Antibody Substitutions at the Surface of a Bacterial Ubiquitin-like Protein

A phenylalanine on a β-strand, accompanied by aliphatic side chains and a loop tyrosine, distinguished the site examined on the target, a bacterial ubiquitin-like domain-containing protein. The binder was an antibody Fv, with VH and VL each numbered sequentially along the chain. All structures and changes in binding described here were computed, and none was measured.

Target sequence: MAKITVRLYTTLKEKVGRGKVELEAKNVADALEELREQFGTKFTDQLYDPSGKIKNYYILLLSGHTVDKEEIKKTKVKEGDILHIFPPIAGG

Starting design: VH: EVQLVQSGAEVKKPGESLKISCKGSGYTSDVILIGWVRQMPGKGLEWMGIIIVEDSKIRYSPSFQGQVTISADKSITTAYLQWSSLKASDTAMYYCARVNLEITSPTVDLWGQGTLVTVSS VL: DIVMTQTPLSSPVTLGQPASISCRSSQSLVDSDGIIDLSWLQQRPGQPPRLLIYEASKRFSGVPDRFSGSGAGTDFTLKISRVEAEDVGVYYCMQTMQLPRTFGGGTKVEIK

Predicted structure:
């Protein structure tokens, strides 16, 4: 478990009601699960499609590196990491 | 206070290389997205491409793919636009602009002052 | 690419009178969250562009309330209720729905 910061942007920030969340997690998937537990449908309706997959147009950026959505369980976090969640302006 | 400051005007000859810069300062966001926009003399605005400064991931407009190189140096919060061989048709004003991720519909809310590039023999 | 068509090309206006600028997109700019991905920019003579309106109708910080935007779907309007000398310049619509970003051809507002 590591203490990390999650930054939320755009519509996700608006619906959740804040742009910054501090939490403990061991990997990216665990961090997203913590956000679901804390914010419920305000968070999940924005990030996930009806099938439960992260919407294709979101980007997850962990301390300078884009996170593969298929690899979130395998993507470990370390103390002080920042996880950014935003819709693609540049990514495709 | 957030600013984008571009490198100064350039006068070049066809075939020469050029790299112009866009330095950001005063950012409150950890993620910085910089777009490049061309304005040919007397013409409108054209989107050239965008870069995520943090990981240097780039998306070019199709008409500019292979024509220019966009890059960044995150250590100094700077984006670059580069030509390996300038043409007279590259004569234009070039703007860098920030995409603001803090507002709901991310739009371009901050512009550099522009870099005039003149390519003539 | 989303095509943005702007009219008129030129709008000469008497000081204190209204101006109206139209923009049409080749496809809907309403995204899956119901957000309208349309911005308006102002470029004064010799200056870089600046943001006036985002999400079709929201004024950016520091923009006077004489500027207003409206529209949805594919048809959008920028209005200046009372044109002032400082409003001289070229106005562009820009879609923010997808990459590449695309712009209207511009509308020149000038005092007659």
């Amino acid at each position: 478990m590591a203490k990390i910061t999650v930054r939320l942007y755009t519509t996700l920030k608006e619906k959740v009601g804040r742009g910054k969340v501090e939490l403990e997690a061991k990997n990216v998937a665990d961090a997203l699960e913590e956000l679901r537990e804390q914010f419920g449908t305000k968070f999940t309706d924005q990030l996930y499609d009806p099938s439960g997959k992260i919407k294709n147009y979101y980007i997850l950026l962990l301390s300078g590196h884009t996170v593969d959505k298929e690899e979130i369980k395998k993507t470990k976090v370390k103390e002080g990491d920042i996880l950014h969640i935003f819709p693609p302006i540049a990514g495709g | 206070e957030v600013q984008l400051v571009q490198s100064g005007a350039e006068v070049k000859k066809p075939g020469e290389s050029l790299k112009i810069s866009c330095k950001g300062s005063g950012y409150t966001s950890d993620v910085i997205l910089i777009g490049w926009v061309r304005q040919m003399p007397g013409k409108g605005l054209e989107w050239m491409g965008i870069i995520i400064v943090e990981d240097s991931k780039i998306r070019y407009s199709p008409s500019f793919q292979g024509q220019v190189t966009i890059s960044a140096d995150k250590s100094i919060t700077t984006a670059y636009l580069q030509w390996s061989s300038l043409k007279a048709s590259d004569t234009a004003m070039y703007y860098c602009a920030r995409v603001n991720l803090e507002i709901t519909s991310p739009t371009v809310d901050l512009w550099g002052q522009g870099t005039l590039v003149t390519v003539s023999s | 690419d989303i095509v943005m068509t702007q009219t008129p090309l030129s709008s000469p206006v008497t000081l204190g009178q209204p101006a109206s600028i139209s923009c049409r997109s080749s496809q809907s700019l309403v995204d899956s969250d119901g957000i309208i991905d349309l911005s308006w920019l102002q470029q004064r003579p010799g200056q870089p562009p600046r943001l006036l309106i985002y999400e079709a109708s929201k004024r950016f910080s520091g923009v006077p309330d004489r500027f207003s935007g409206s529209g949805a779907g594919t048809d959008f309007t920028l209005k200046i209720s009372r044109v002032e000398a400082e409003d001289v310049g070229v106005y562009y619509c820009m879609q923010t729905m997808q990459l590449p970003r695309t712009f209207g051809g511009g509308t020149k507002v000038e005092i007659k």

In the starting model, VH V31, I52 and L101 gathered around target F86, while VH I50, VH P106 and VL L99 met target I89. Polar contacts ran from VH E102 to target R7 and K13, from VH T104 to target E14, and from VH D55 to target T66. Each round was built on, and compared with, the best design so far.

1. VH L33F with VL D33S gave a predicted loss. VL D33, in CDR-L1, had rested against target T11, whereas VH L33 had made no lasting contact. The variant could not be placed reliably on the target, so neither substitution could be singled out, and the starting design was retained.

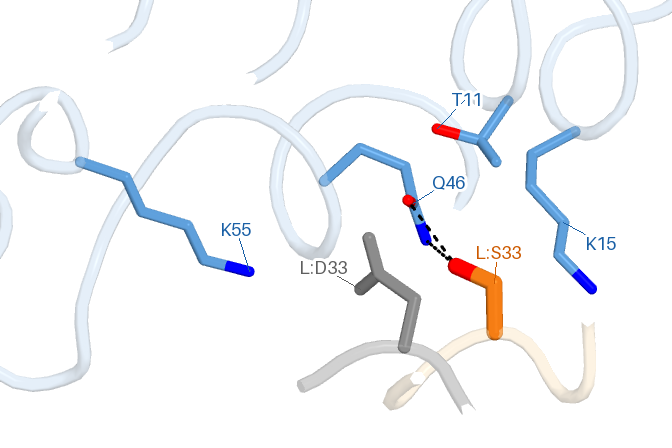
VL D33S near target T11 and K15, with the old side chain gray, the new one orange and target residues blue. Each close-up shows one of several predicted models, with close polar atoms joined by dashes; the text goes by what most predictions agree on, which may be fewer bonds.

2. VH D55Y/L101W with VL L99I underperformed in silico. VH L101, in CDR-H3, had nestled among target Y9, T10 and F86, sharing a main-chain hydrogen bond with T10. Tryptophan may have been too large for that space, but no dependable pose emerged, and the other substitutions altered the partners of target T66 and I89.

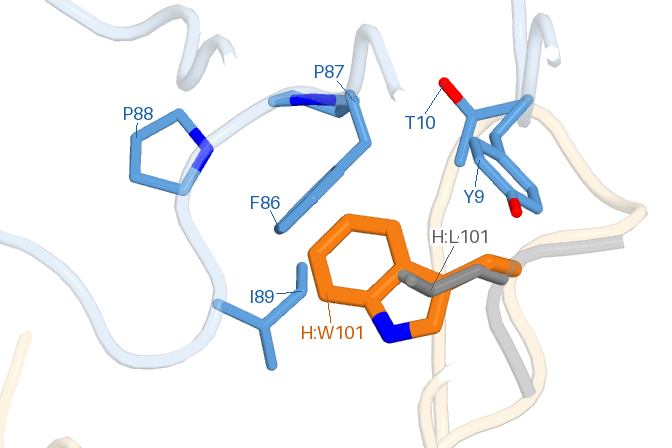
VH L101W, laid onto the earlier pose, beside target Y9, T10 and F86.

3. With VH D55I/L101P/E102D, computed binding went down sharply. Proline has no amide hydrogen and restricts the backbone, so it could have disrupted the pairing of VH position 101 with target T10. This remained an inference, since the complex was poorly defined and the residues facing target T66, R7 and K13 had also changed.

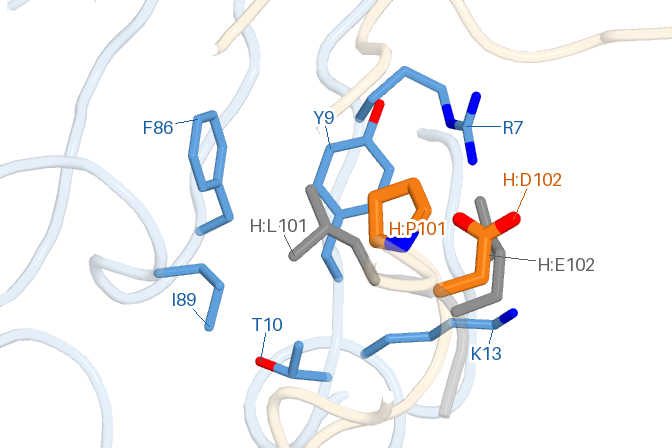
VH L101P/E102D, laid onto the earlier pose, with target R7, T10, K13 and F86.

4. VL R101L produced a predicted gain and was carried forward. Both side chains at this CDR-L3 position only grazed target I89, and elsewhere VH T104 lost its hydrogen bond to target E14. The contacts therefore did not explain the gain, although removing a charge beside a hydrophobic residue may have lowered the cost of excluding water.

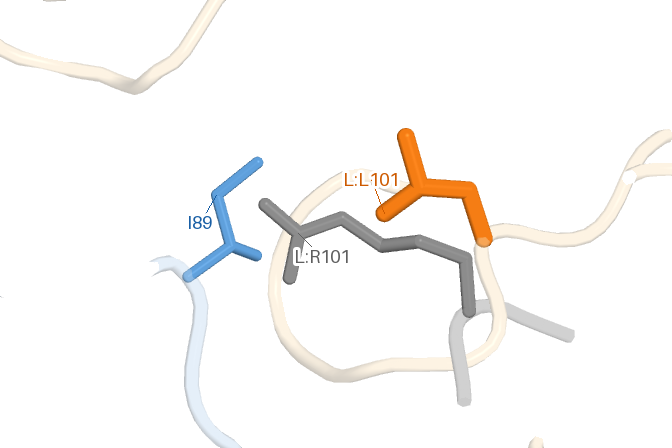
VL R101L beside target I89.

5. VH E102Y was expected to hurt binding. The CDR-H3 glutamate had formed salt bridges with target R7 and K13. Tyrosine stayed against target Y9 and made a hydrogen bond to R7 and a backbone hydrogen bond to K13, but the salt bridges disappeared and the pose shifted. A bulky, neutral ring apparently suited this basic patch less well.

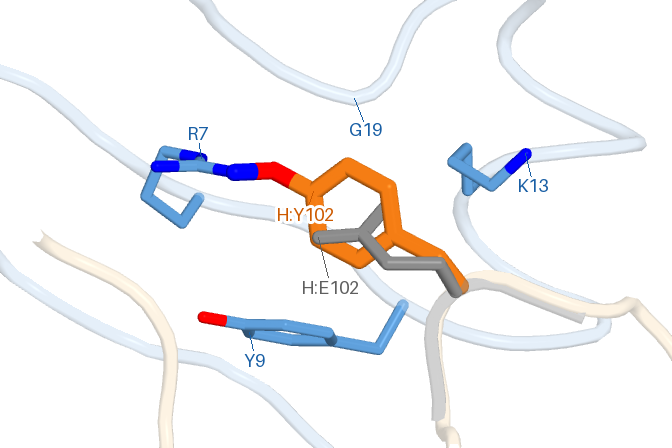
VH E102Y among target R7, Y9 and K13.

6. VH V31G with VL Q98S led to a large predicted loss. The CDR-H1 valine had lain against target Y9, H84 and F86, while VL Q98 had merely brushed target I89, A90 and G91. Glycine would leave the aromatic surface uncovered and loosen the loop, a plausible cause that a paired substitution without a reliable pose could not establish.

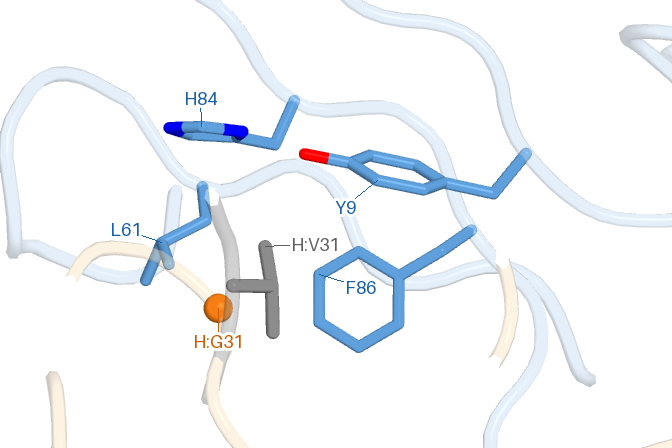
VH V31G, laid onto the earlier pose, facing target Y9, H84 and F86.

7. VH P106H alone sent computed binding far down. The CDR-H3 proline had fitted against target T10 and I89, and the histidine variant had no convincing placement. The compact proline ring probably supplied both a nonpolar contact and a loop shape that a larger, more polar residue could not reproduce.

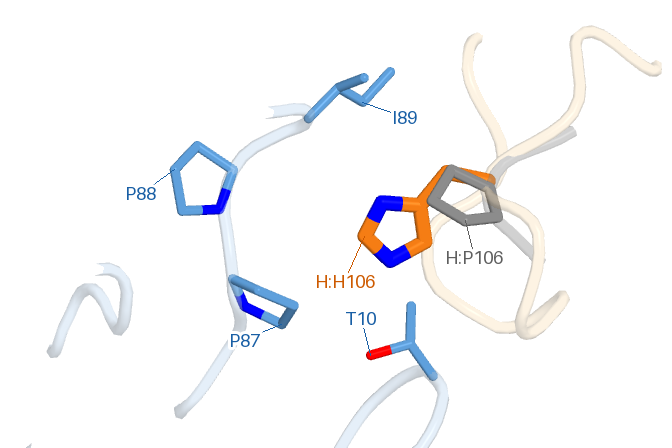
VH P106H, laid onto the earlier pose, near target T10 and I89.

8. VH S29D/E102D outperformed the best design so far in silico and replaced it. VH S29 had scarcely reached target Y9, whereas aspartate formed salt bridges with target R7 and K20. VH D102 kept the bridges to target R7 and K13, exchanging packing on Y9 for packing and a backbone hydrogen bond with K13. The bond from VH T104 to target E14 also returned. Better charge pairing was a likely reason, though neither substitution was tested alone.

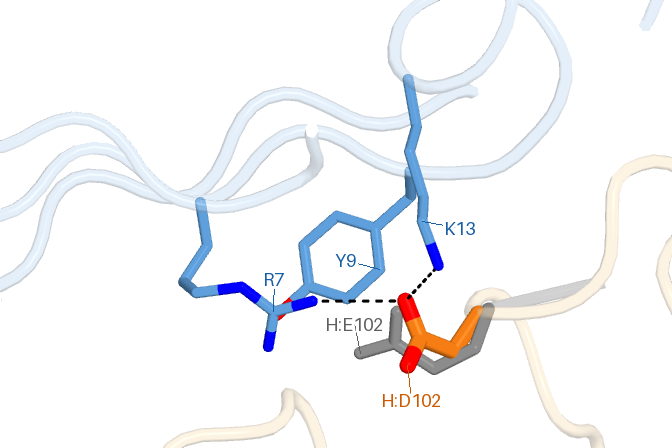
VH E102D with target R7, Y9 and K13.

9. VH T104F brought a steep predicted loss. The CDR-H3 threonine had hydrogen-bonded to E14 on the target helix, which phenylalanine cannot do with its side chain, and the variant's pose was uncertain. Because round 4 had gained while losing that bond, the bulk of the ring was probably the greater problem.

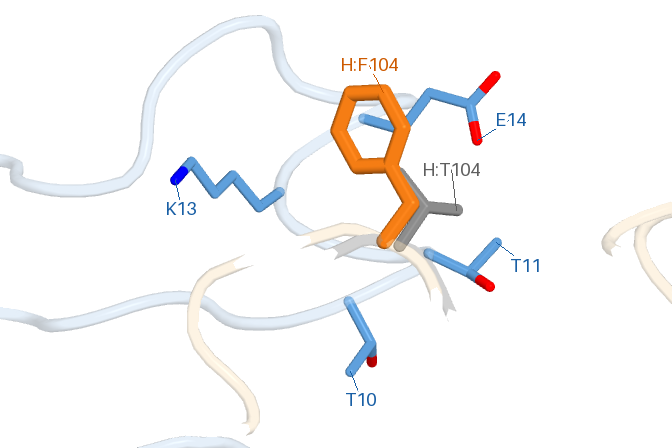
VH T104F beside target T11, K13 and E14.

10. VL D31Q/D33L was expected to help binding and was kept. VL D33 had contacted and hydrogen-bonded to target T11; leucine gave up the bond but spread across T11, E14 and K15, presumably using the nonpolar portions of these helical residues. VL position 31 remained at the fringe of target T11, and VH K74 gained a hydrogen bond to the backbone of target G64. The broader packing offered an explanation, without isolating the leucine's share.

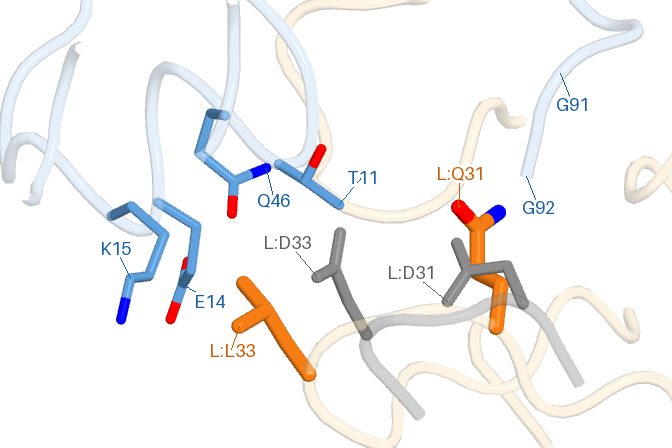
VL D31Q/D33L near target T11, E14 and K15.

11. Computed binding dropped heavily with VH I52T/T104Y. In CDR-H2, the smaller, more polar threonine almost lost the contact that isoleucine had made with target F86. VH Y104 lay against target K13 and E14, but lacked the earlier packing on T11 and the hydrogen bond to E14. Either change could have contributed, and the result agreed with round 9 in disfavouring a ring at VH 104.

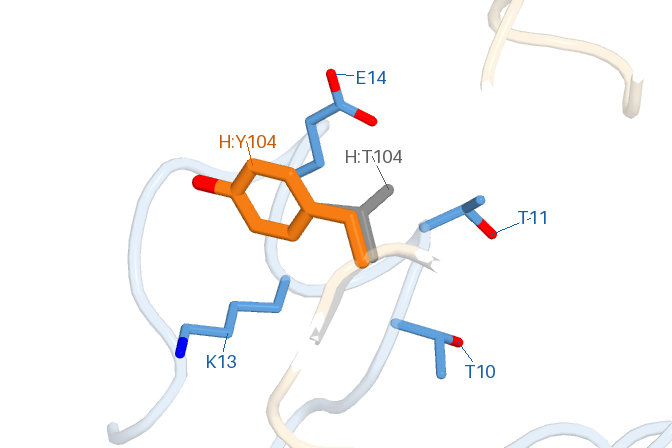
VH T104Y with target T11, K13 and E14.

12. VH D55I with VL L101Y resulted in a predicted loss. The CDR-H2 isoleucine stayed on target L61 without the aspartate's hydrogen bond to T66. VL L101 had by now settled against target I89, which tyrosine hardly reached. Farther away, VH D29 lost its salt bridges to target R7 and K20, and VH V31 its backbone hydrogen bond to target Y9, suggesting a disturbance across the interface.

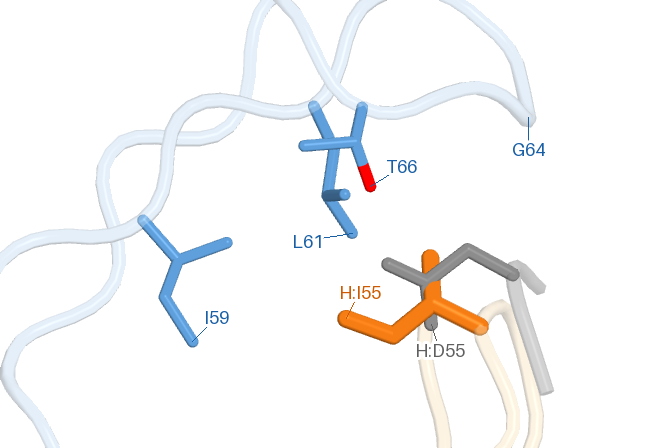
VH D55I near target I59, L61 and T66.

13. VH L101A with VL S32L underperformed by a wide margin in silico. VL S32 had no persistent partner, whereas alanine at VH 101 removed most of the side chain that had covered target Y9, T10 and F86. Lost hydrophobic packing was the likelier cause, although no trustworthy pose was available to support it.

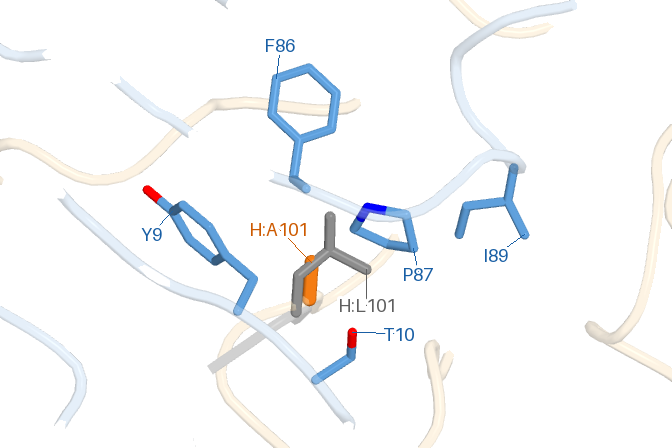
VH L101A facing target Y9, T10 and F86.

14. VH D55I/P106Y with VL Q31N was expected to hurt binding severely. VH Y106 contacted target T10, P88 and I89 and hydrogen-bonded to T10 and the P87 backbone. However, VH I55 only skimmed the surface around target L61, VL N31 made no steady contact, and the CDR-H1 bonds lost in round 12 vanished again. New contacts from VH D29 to target I82 and VH R59 to target G92 evidently did not compensate. Accommodating the tyrosine may have unseated the other loops.

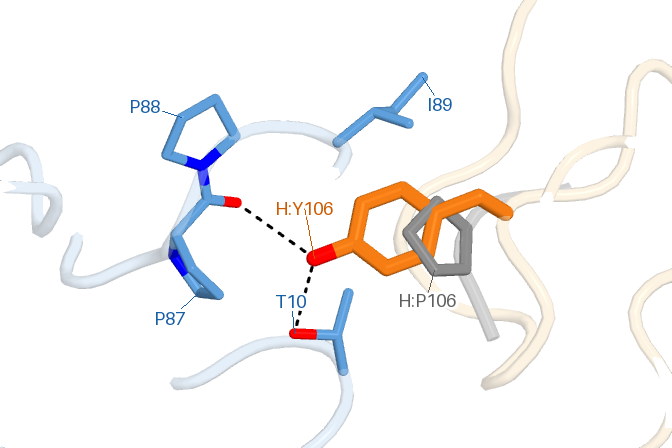
VH P106Y with target T10, P87, P88 and I89.

15. With VH D55I/D102N and VL L99A, computed binding went up, and all three substitutions were adopted. VH N102 traded the salt bridges for a hydrogen bond to target R7, kept the backbone bond to K13 and lay against Y9. VH I55 held target L61 without bonding to T66, and VL A99 met target A90 where leucine had met I89. These contacts did not clearly explain the gain, but a charge at VH 102 appeared dispensable in this background, perhaps because VH D29 already paired with target R7.

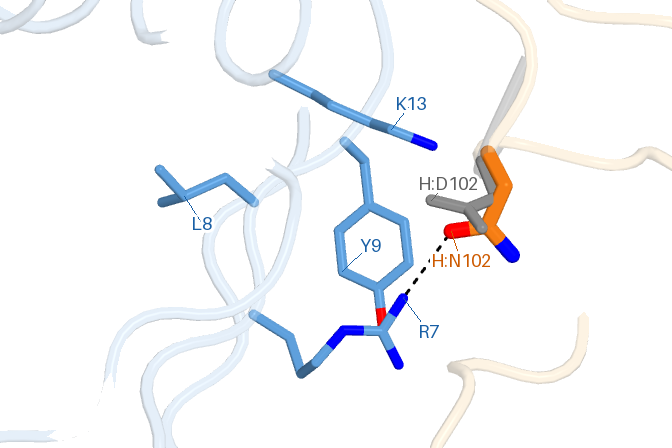
VH D102N among target R7, Y9 and K13.

16. VH I52F caused a large predicted loss and was not kept. Phenylalanine preserved the contact with target F86 and reached L61 as well. Yet VH D29 lost its backbone hydrogen bond to target R7 and its salt bridge to K20, and VH V31 lost its backbone bond to target Y9. The larger side chain seemed to act as a wedge, holding CDR-H1 away from its partners.

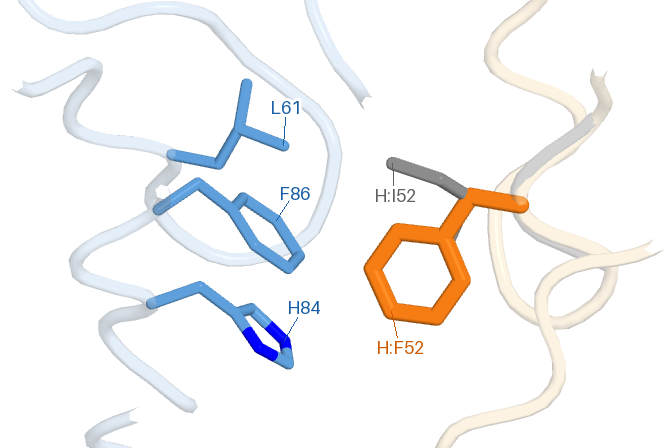
VH I52F, with the old binder laid onto the new pose, beside target L61, H84 and F86.

The best design overall came from round 15 and far outperformed the start in silico, with a confidently modelled interface. Relative to the starting sequence, it carried VH S29D/D55I/E102N and VL D31Q/D33L/L99A/R101L.

Final design: VH: EVQLVQSGAEVKKPGESLKISCKGSGYTDDVILIGWVRQMPGKGLEWMGIIIVEISKIRYSPSFQGQVTISADKSITTAYLQWSSLKASDTAMYYCARVNLNITSPTVDLWGQGTLVTVSS VL: DIVMTQTPLSSPVTLGQPASISCRSSQSLVQSLGIIDLSWLQQRPGQPPRLLIYEASKRFSGVPDRFSGSGAGTDFTLKISRVEAEDVGVYYCMQTMQAPLTFGGGTKVEIK

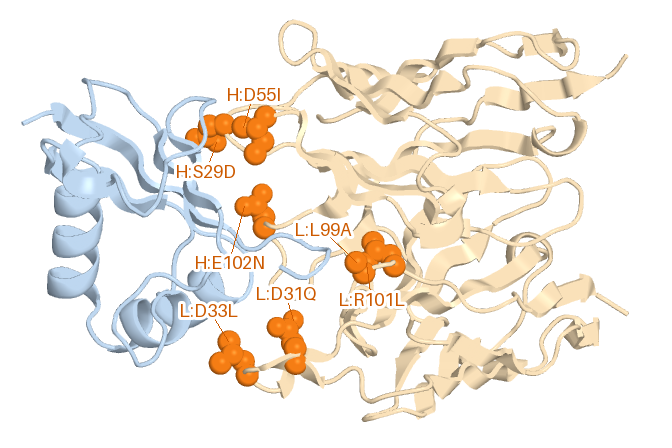
The whole final complex, with the target pale blue, the binder pale orange and side chains that differ from the start as orange spheres.

For this target, the predictions favoured a core of moderately sized nonpolar side chains. VH L101 covered target Y9, T10, F86 and I89 while pairing with the T10 backbone. Around it, VH V31 met the aromatic cluster of target Y9, H84 and F86, VH I52 met target F86, and VH P106 and VL L101 met target I89. Single substitutions supported the choices at VH 52, VH 106 and VL 101, whereas the evidence for VH 31 and VH 101 came from combinations.

At the rim, the models favoured an acidic residue at VH 29 facing target R7 and K20, a short polar residue such as aspartate or asparagine at VH 102, threonine at VH 104 beside target E14, and leucine at VL 33 along the target helix. The hydrogen bond to target T66 appeared optional. The predictions argued against aromatic replacements at VH 52, 101, 102, 104 and 106, against trimming VH 31 or 101, and against proline at VH 101. Added local contacts did not ensure a predicted gain, and every variant seen to lose the CDR-H1 bonds to target R7, Y9 and K20 underperformed in silico.